# Side-chain replacements in a minibinder against a DUF305 domain-containing protein

The target, a DUF305 domain-containing protein from Alphaproteobacteria: MMGRGHGMPQGMSMPQAAAGGGMMGQDHAMPSGMNMPRTAFSEAEMSMHRAMMMATDVNTQRTWARKMIAHHRGAIAMSQALLESDAPDPEARRMAQAVVDTVTPEIAELESWLERHPA

The starting design, a helical minibinder of 91 residues: DKIPEKDLRNYTNDIAGQLSFIRSYLSELAGSNPRARKLYKKQKRLAKEADAYAKAGDYEGFYKDKKLLKEIEALKEEFFDLMDYLRDQAR

The site was rich in methionine. A helical stretch of the target presented M46, M53 and M54 alongside the charged E43 and R50, flanked by loops carrying M34 and R38 on one side and T56, D57 and V58 on the other. The binder met this surface mainly with helices 1 and 4.

All structures and binding outcomes described here were computed, not measured. Each variant was made from the incumbent, the best design up to that point, and compared with it.

## 1. K to L at position 76 and F to E at position 80

Both replacements fell in binder helix 4. K76 had hydrogen-bonded to the backbone of target M53 and rested against M53 and M54, while F80 had nestled among target M34, M46, H49, R50 and M53.

Predicted binding dropped steeply, and the incumbent stayed. The variant could not be placed on the target with confidence. Leucine cannot supply lysine's side-chain hydrogen bond, and glutamate would bring a charge into a largely nonpolar pocket. Either could have contributed.

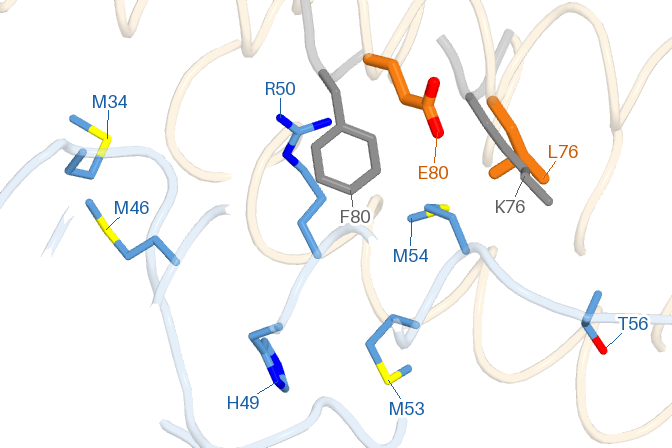
K to L at position 76 and F to E at position 80, with old side chains in gray, new ones in orange and target residues, including M46, R50, M53 and M54, in blue. Here and below, any dashes link polar atoms that lie close in one sampled model; the description keeps to bonds found in a majority of the models.

## 2. K to E at position 76

This replacement reversed the charge of the lysine that had engaged target M53 and M54.

The computed outcome for target engagement was a loss, and the variant was set aside. E76 touched only target M54. The binder shifted, bringing its L29 against target P31 and its L86 and R87 against target M30. A carboxylate cannot donate a hydrogen bond to a backbone carbonyl, so losing the bond to M53 was a plausible cost here and with leucine.

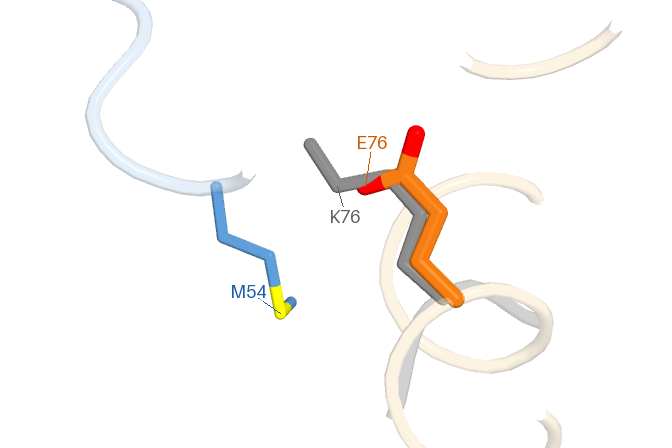
K to E at position 76 beside target M54, with the old binder laid onto the new pose.

## 3. Q to D at position 18

Q18, in binder helix 1, had packed against target M53 and hydrogen-bonded to target T56.

The variant was predicted to bind better and became the incumbent. The shorter, negatively charged D18 kept the M53 contact but gave up the bond to T56, and the binder settled differently. These contacts did not explain the gain, though they suggested that the bond was dispensable.

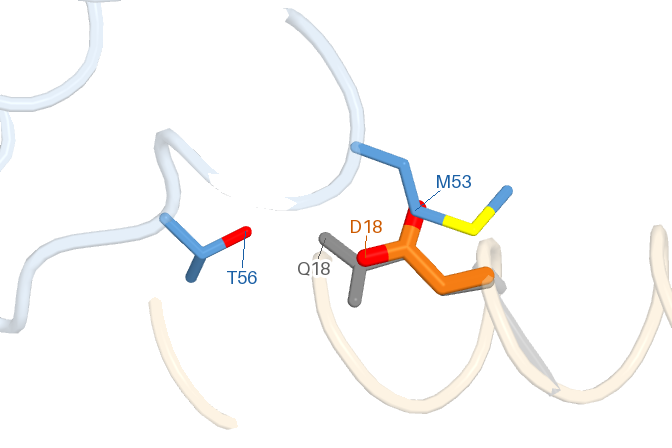
Q to D at position 18 near target M53 and T56, with the old binder laid onto the new pose.

## 4. R to F at position 23

R23, also in binder helix 1, had made no lasting contact with the target.

Against the incumbent, the replacement left predicted binding about the same and was not kept. F23 found no steady partner either, so its ring apparently added no useful packing. As the pose moved, binder Y25 left target M34, and binder R87 lost its hydrogen bond to the backbone of target S42.

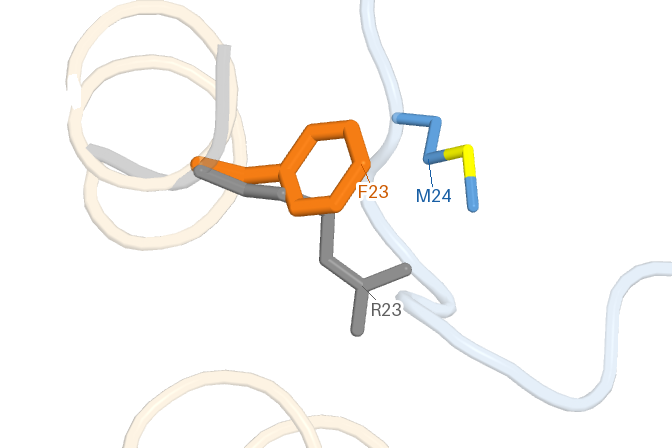
R to F at position 23 with target M24, the old binder laid onto the new pose.

## 5. D to E at position 84

D84, in binder helix 4, had paired with target R38 at the start, but in the incumbent its salt bridge was to target R50.

With glutamate, predicted binding rose, and this variant took over as the incumbent. E84 kept the bridge to R50 and also lay against target M46. Its extra methylene probably let it reach the arginine while covering some methionine surface. Binder R87 meanwhile lost both its salt bridge to target E43 and its unfavorable closeness to target R38.

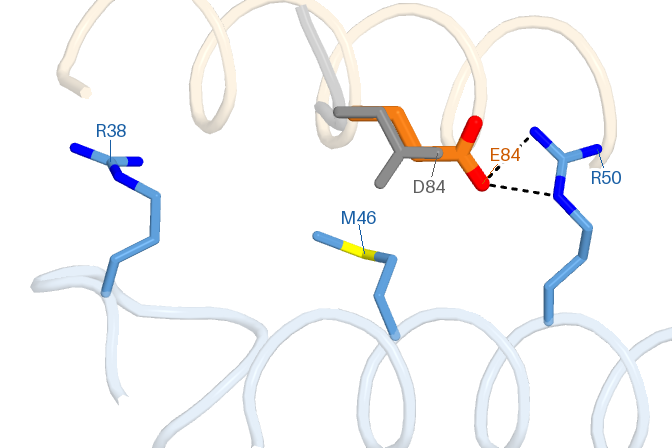
D to E at position 84 among target R38, M46 and R50.

## 6. S to G at position 24

S24, in binder helix 1, had formed no persistent contact with the target.

The modelled outcome was essentially no change, and the incumbent stood. G24 only grazed target M30. Glycine tends to destabilize helices, and it seemed to offer the interface nothing in return.

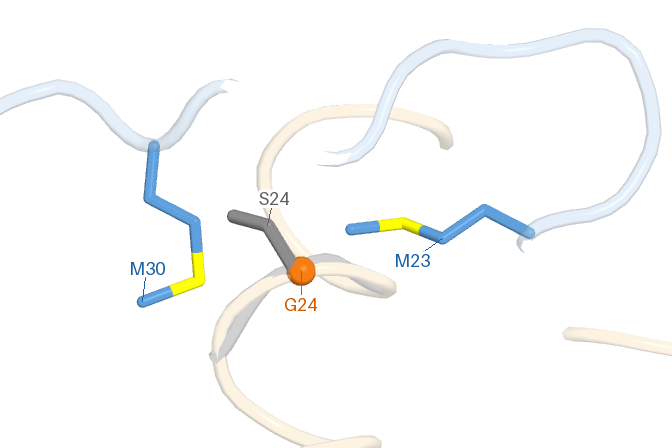
S to G at position 24 near target M23 and M30, with the old binder laid onto the new pose.

## 7. R to H at position 87

R87, late in binder helix 4, had rested against target S42 and M46.

The variant brought no clear gain or loss in predicted binding and was not adopted. H87 kept both contacts, reached target R38 and hydrogen-bonded to S42. Arginine's length and charge therefore appeared unnecessary, although the added contacts gave no evident advantage.

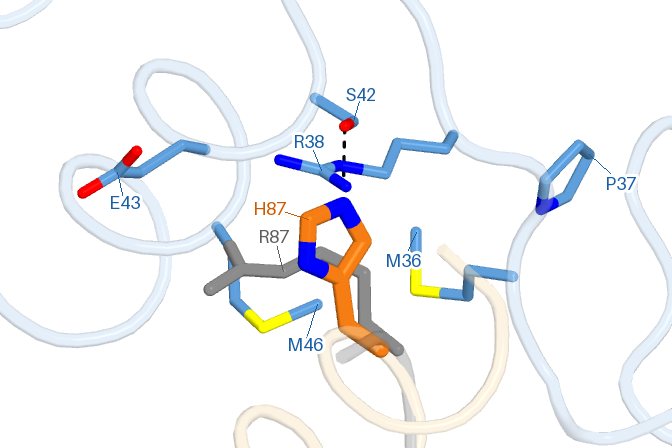
R to H at position 87 near target R38, S42 and M46, with the old binder laid onto the new pose.

## 8. Y to L at position 11 and D to Y at position 51

Y11, in binder helix 1, had lain across target T56, D57 and V58. D51, in helix 2, had been outside the interface.

The pair was predicted to leave the binder about as good as the incumbent, which was retained. L11 touched only V58, Y51 stayed clear of the target, and binder M83 gained a contact with target M34. A smaller nonpolar side chain against the valine may have been sufficient.

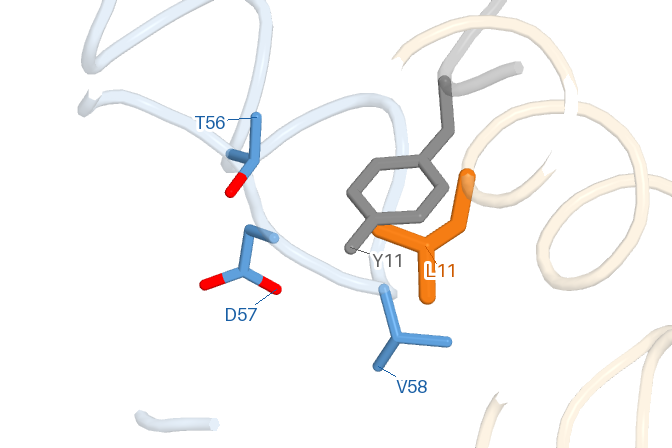
Y to L at position 11 beside target T56, D57 and V58.

## 9. D to N at position 7 and R to N at position 23

In binder helix 1, D7 had hydrogen-bonded to target T60, while R23 had lacked a steady partner.

Given these replacements, predicted binding dropped, and the variant was discarded. N7 merely brushed target V58, N59 and T60, and N23 remained uninvolved. A neutral amide is generally a weaker hydrogen-bond acceptor than a carboxylate. Since position 23 had tolerated phenylalanine, the lost T60 bond was the likelier cause, but neither replacement was tested alone.

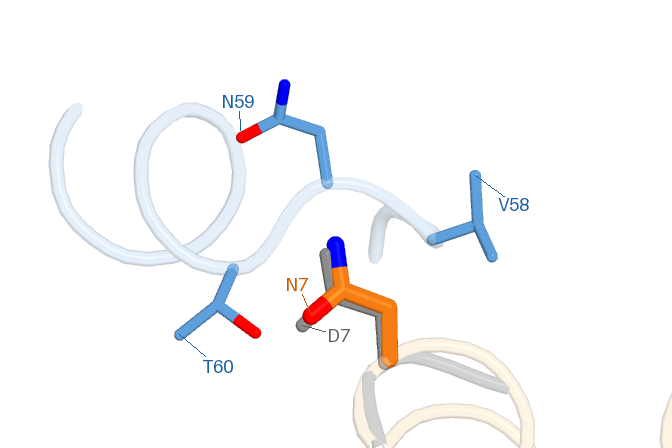
D to N at position 7 near target V58, N59 and T60, with the old binder laid onto the new pose.

## 10. A to E at position 90

A90, at the end of binder helix 4, had no stable target contact in the incumbent.

The computed effect on engagement was negligible, so alanine stayed. E90 made only glancing contact with target R38. The charges were complementary, but no salt bridge formed, perhaps because a helix end and a loop held the groups too loosely.

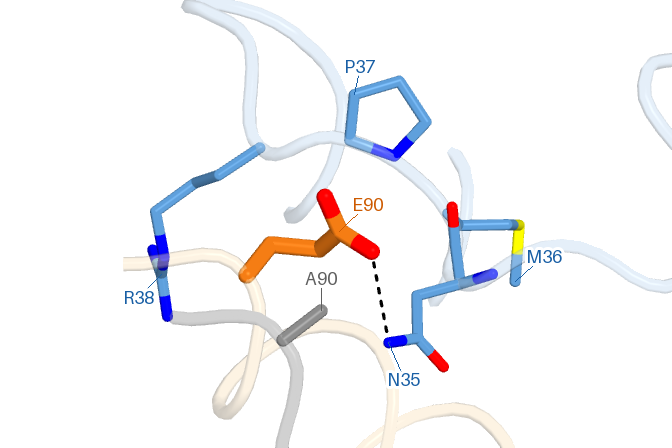
A to E at position 90 near target N35, M36, P37 and R38.

## 11. R to K at position 9 and E to V at position 73

R9, in binder helix 1, had not engaged the target, and E73, in helix 4, had only skimmed target M54.

This variant was predicted to bind about as well as the incumbent and was passed over. K9 stayed out of contact, and V73 was probably too peripheral to bury much of M54. Binder I15, M83 and A90 met target T56, M34 and N35, respectively, without apparent benefit.

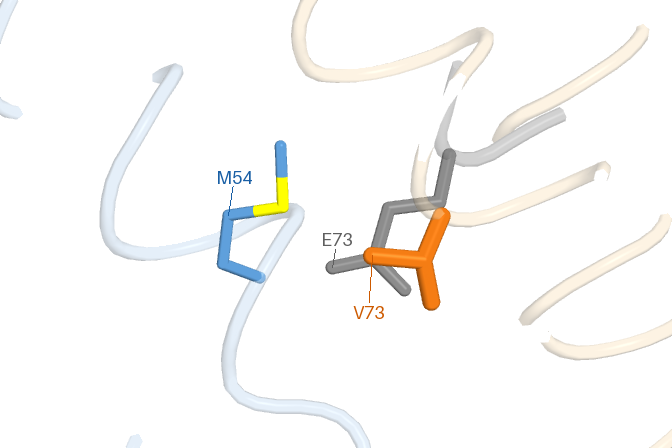
E to V at position 73 beside target M54.

## 12. R to Q at position 91

R91, the binder's last residue, had touched target R38, placing like charges close together.

Relative to the incumbent, glutamine left expected binding much the same and was not carried forward. Q91 had no steady target contact, and binder M83 met target M34. Binder R87 now approached target R38, so the repulsion may simply have moved.

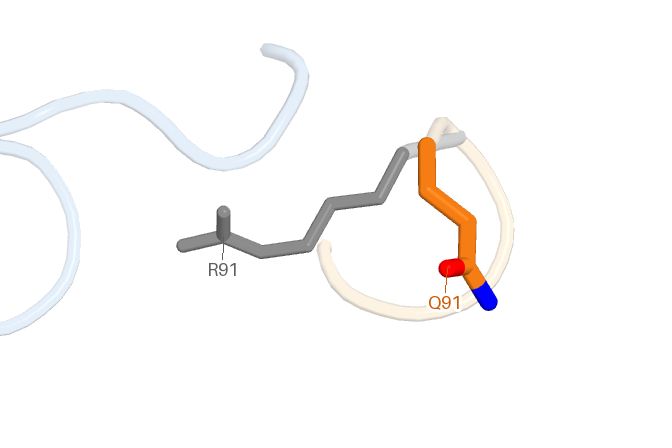
R to Q at position 91, with the old binder laid onto the new pose and no target residue near enough to draw.

## 13. A to G at position 54

A54 lay in binder helix 2, away from the interface.

Predicted binding stayed about level, and the incumbent remained. G54 likewise had no target partner, which probably explained the indifference. The pose moved, bringing binder Y25 against target P31 and binder R87 near the like-charged target R38.

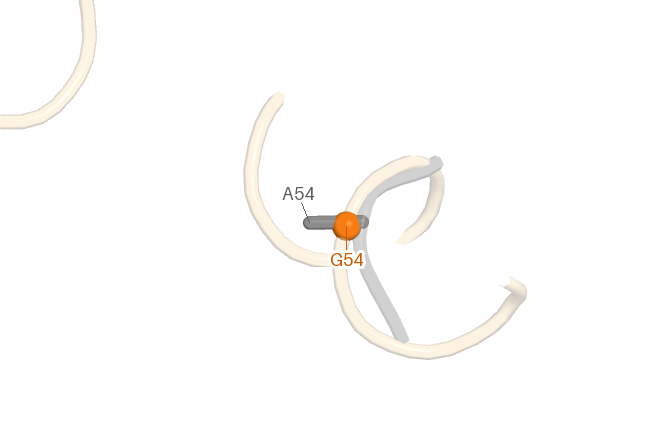
A to G at position 54, with the old binder laid onto the new pose and no target residue within drawing range.

## 14. Q to I at position 43 and Y to W at position 59

Neither Q43, in binder helix 2, nor Y59, in helix 3, had consistently touched the target.

The modelled outcome was no appreciable change, and neither replacement was kept. Both new side chains also lacked lasting contacts, so their nonpolar surface apparently went unused. Binder Y25 again met target P31, and binder R87 again neared target R38.

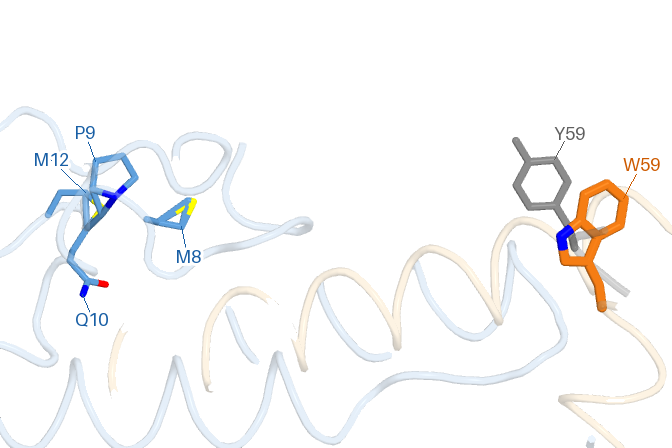
Y to W at position 59 with target M8, P9, Q10 and M12.

## 15. G to I at position 57

G57 sat in the binder loop between helices 2 and 3, out of contact with the target.

The variant showed no real gain or loss in predicted binding, so glycine was retained. I57 did not engage the target either, and was presumably too remote to matter.

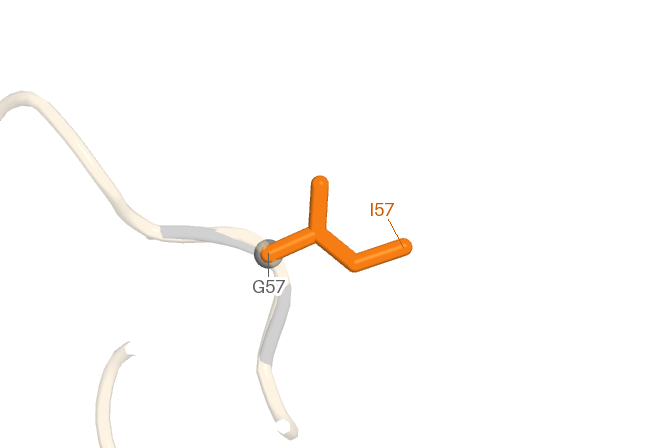
G to I at position 57, with the old binder laid onto the new pose and no target residue close enough to show.

## 16. Y to H at position 25 and R to L at position 87

In the incumbent, Y25 of binder helix 1 had no steady target contact, while R87 had leaned on target S42 and M46.

Against the incumbent, the pair was predicted to make a better binder, and the variant became the new incumbent. H25 packed against target M30 and M34. L87 contacted target R38, S42, E43 and M46, and its backbone hydrogen-bonded to R38. Binder F21 also reached target M30, and the backbone of binder F80 bonded to target R50.

Histidine may have fitted the methionine-rich loop better, and leucine may have suited M46 without repelling R38. Removing the charge at position 87 had not sufficed in variant 7, however, and neither replacement could be credited separately.

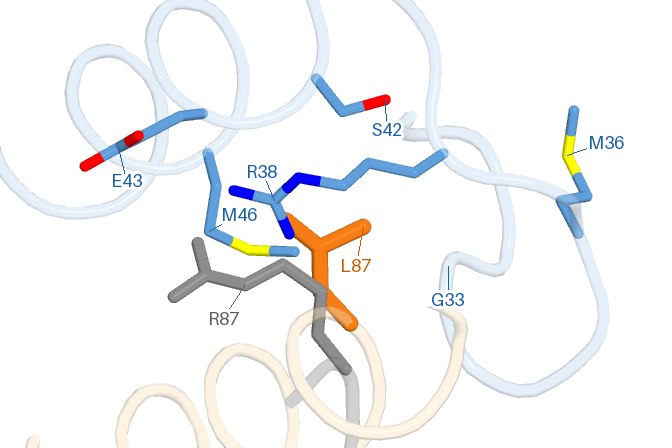
R to L at position 87 among target R38, S42, E43 and M46.

## 17. Y to W at position 63 and R to D at position 91

Y63, in binder helix 3, had packed against target V58, and the terminal R91 still lay beside target R38.

With both replacements, predicted binding held roughly level, and the incumbent was kept. W63 preserved the V58 contact, while D91 only brushed R38. Binder D14 gained a hydrogen bond to target T56, and binder F21 left target M30. As with glutamine, removing the terminal positive charge brought no evident benefit, perhaps because the chain end was mobile.

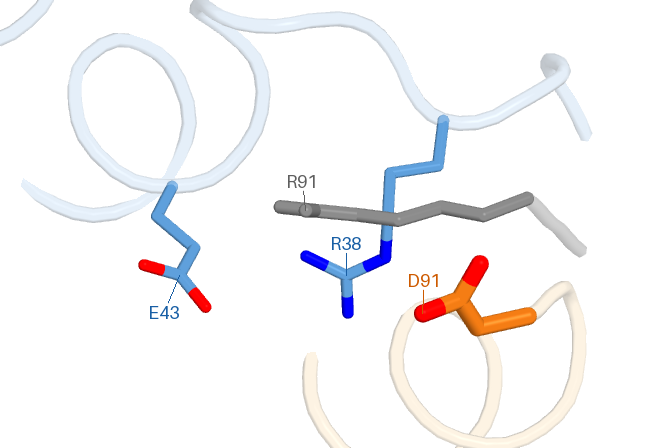
R to D at position 91 near target R38 and E43.

## The resulting design

The best design overall was variant 16: DKIPEKDLRNYTNDIAGDLSFIRSHLSELAGSNPRARKLYKKQKRLAKEADAYAKAGDYEGFYKDKKLLKEIEALKEEFFDLMEYLLDQAR

It carried Q to D at position 18, Y to H at position 25, D to E at position 84 and R to L at position 87. It was predicted to bind far better than the starting design, with a confidently modelled interface.

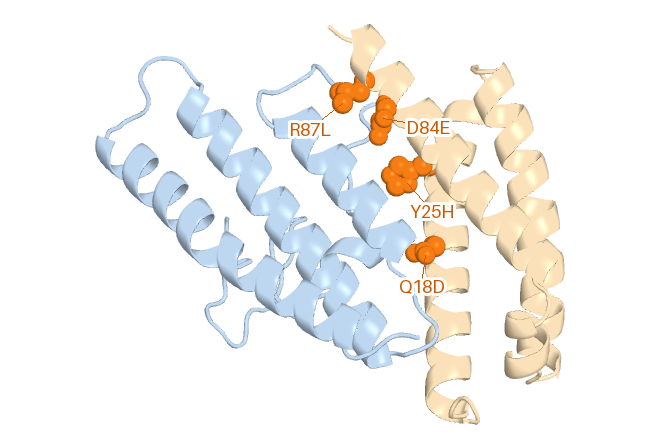
The final complex, with the target in pale blue, the binder in pale orange and side chains that differ from the start as orange spheres.

## What the predictions favored

The predictions favored nonpolar packing against the target's methionines, bordered by well-placed polar groups. On binder helix 4, the aromatic F80 sat among target M30, M46, H49, R50 and M53, supported by binder F79 and M83. Lysine at position 76 bonded to the backbone of target M53, and binder E77, D81 and E84 paired with target R50. Glutamate was preferred to aspartate at position 84, where it also reached target M46.

On binder helix 1, aspartate at position 18 was favored for reasons that remained unclear, and binder F21 and I22 covered target M53. Histidine at position 25 and leucine at position 87 were favored as a pair. At the far edge, binder D7 bonded to target T60, while positions 11 and 63 supplied nonpolar surface for target V58, with some latitude in size.

The predictions argued against an acid at position 76 and, less certainly because the replacements were paired, against a charge at position 80 or loss of the carboxylate at position 7. Bulk added away from the interface and charge changes at the binder's tail offered no predicted advantage.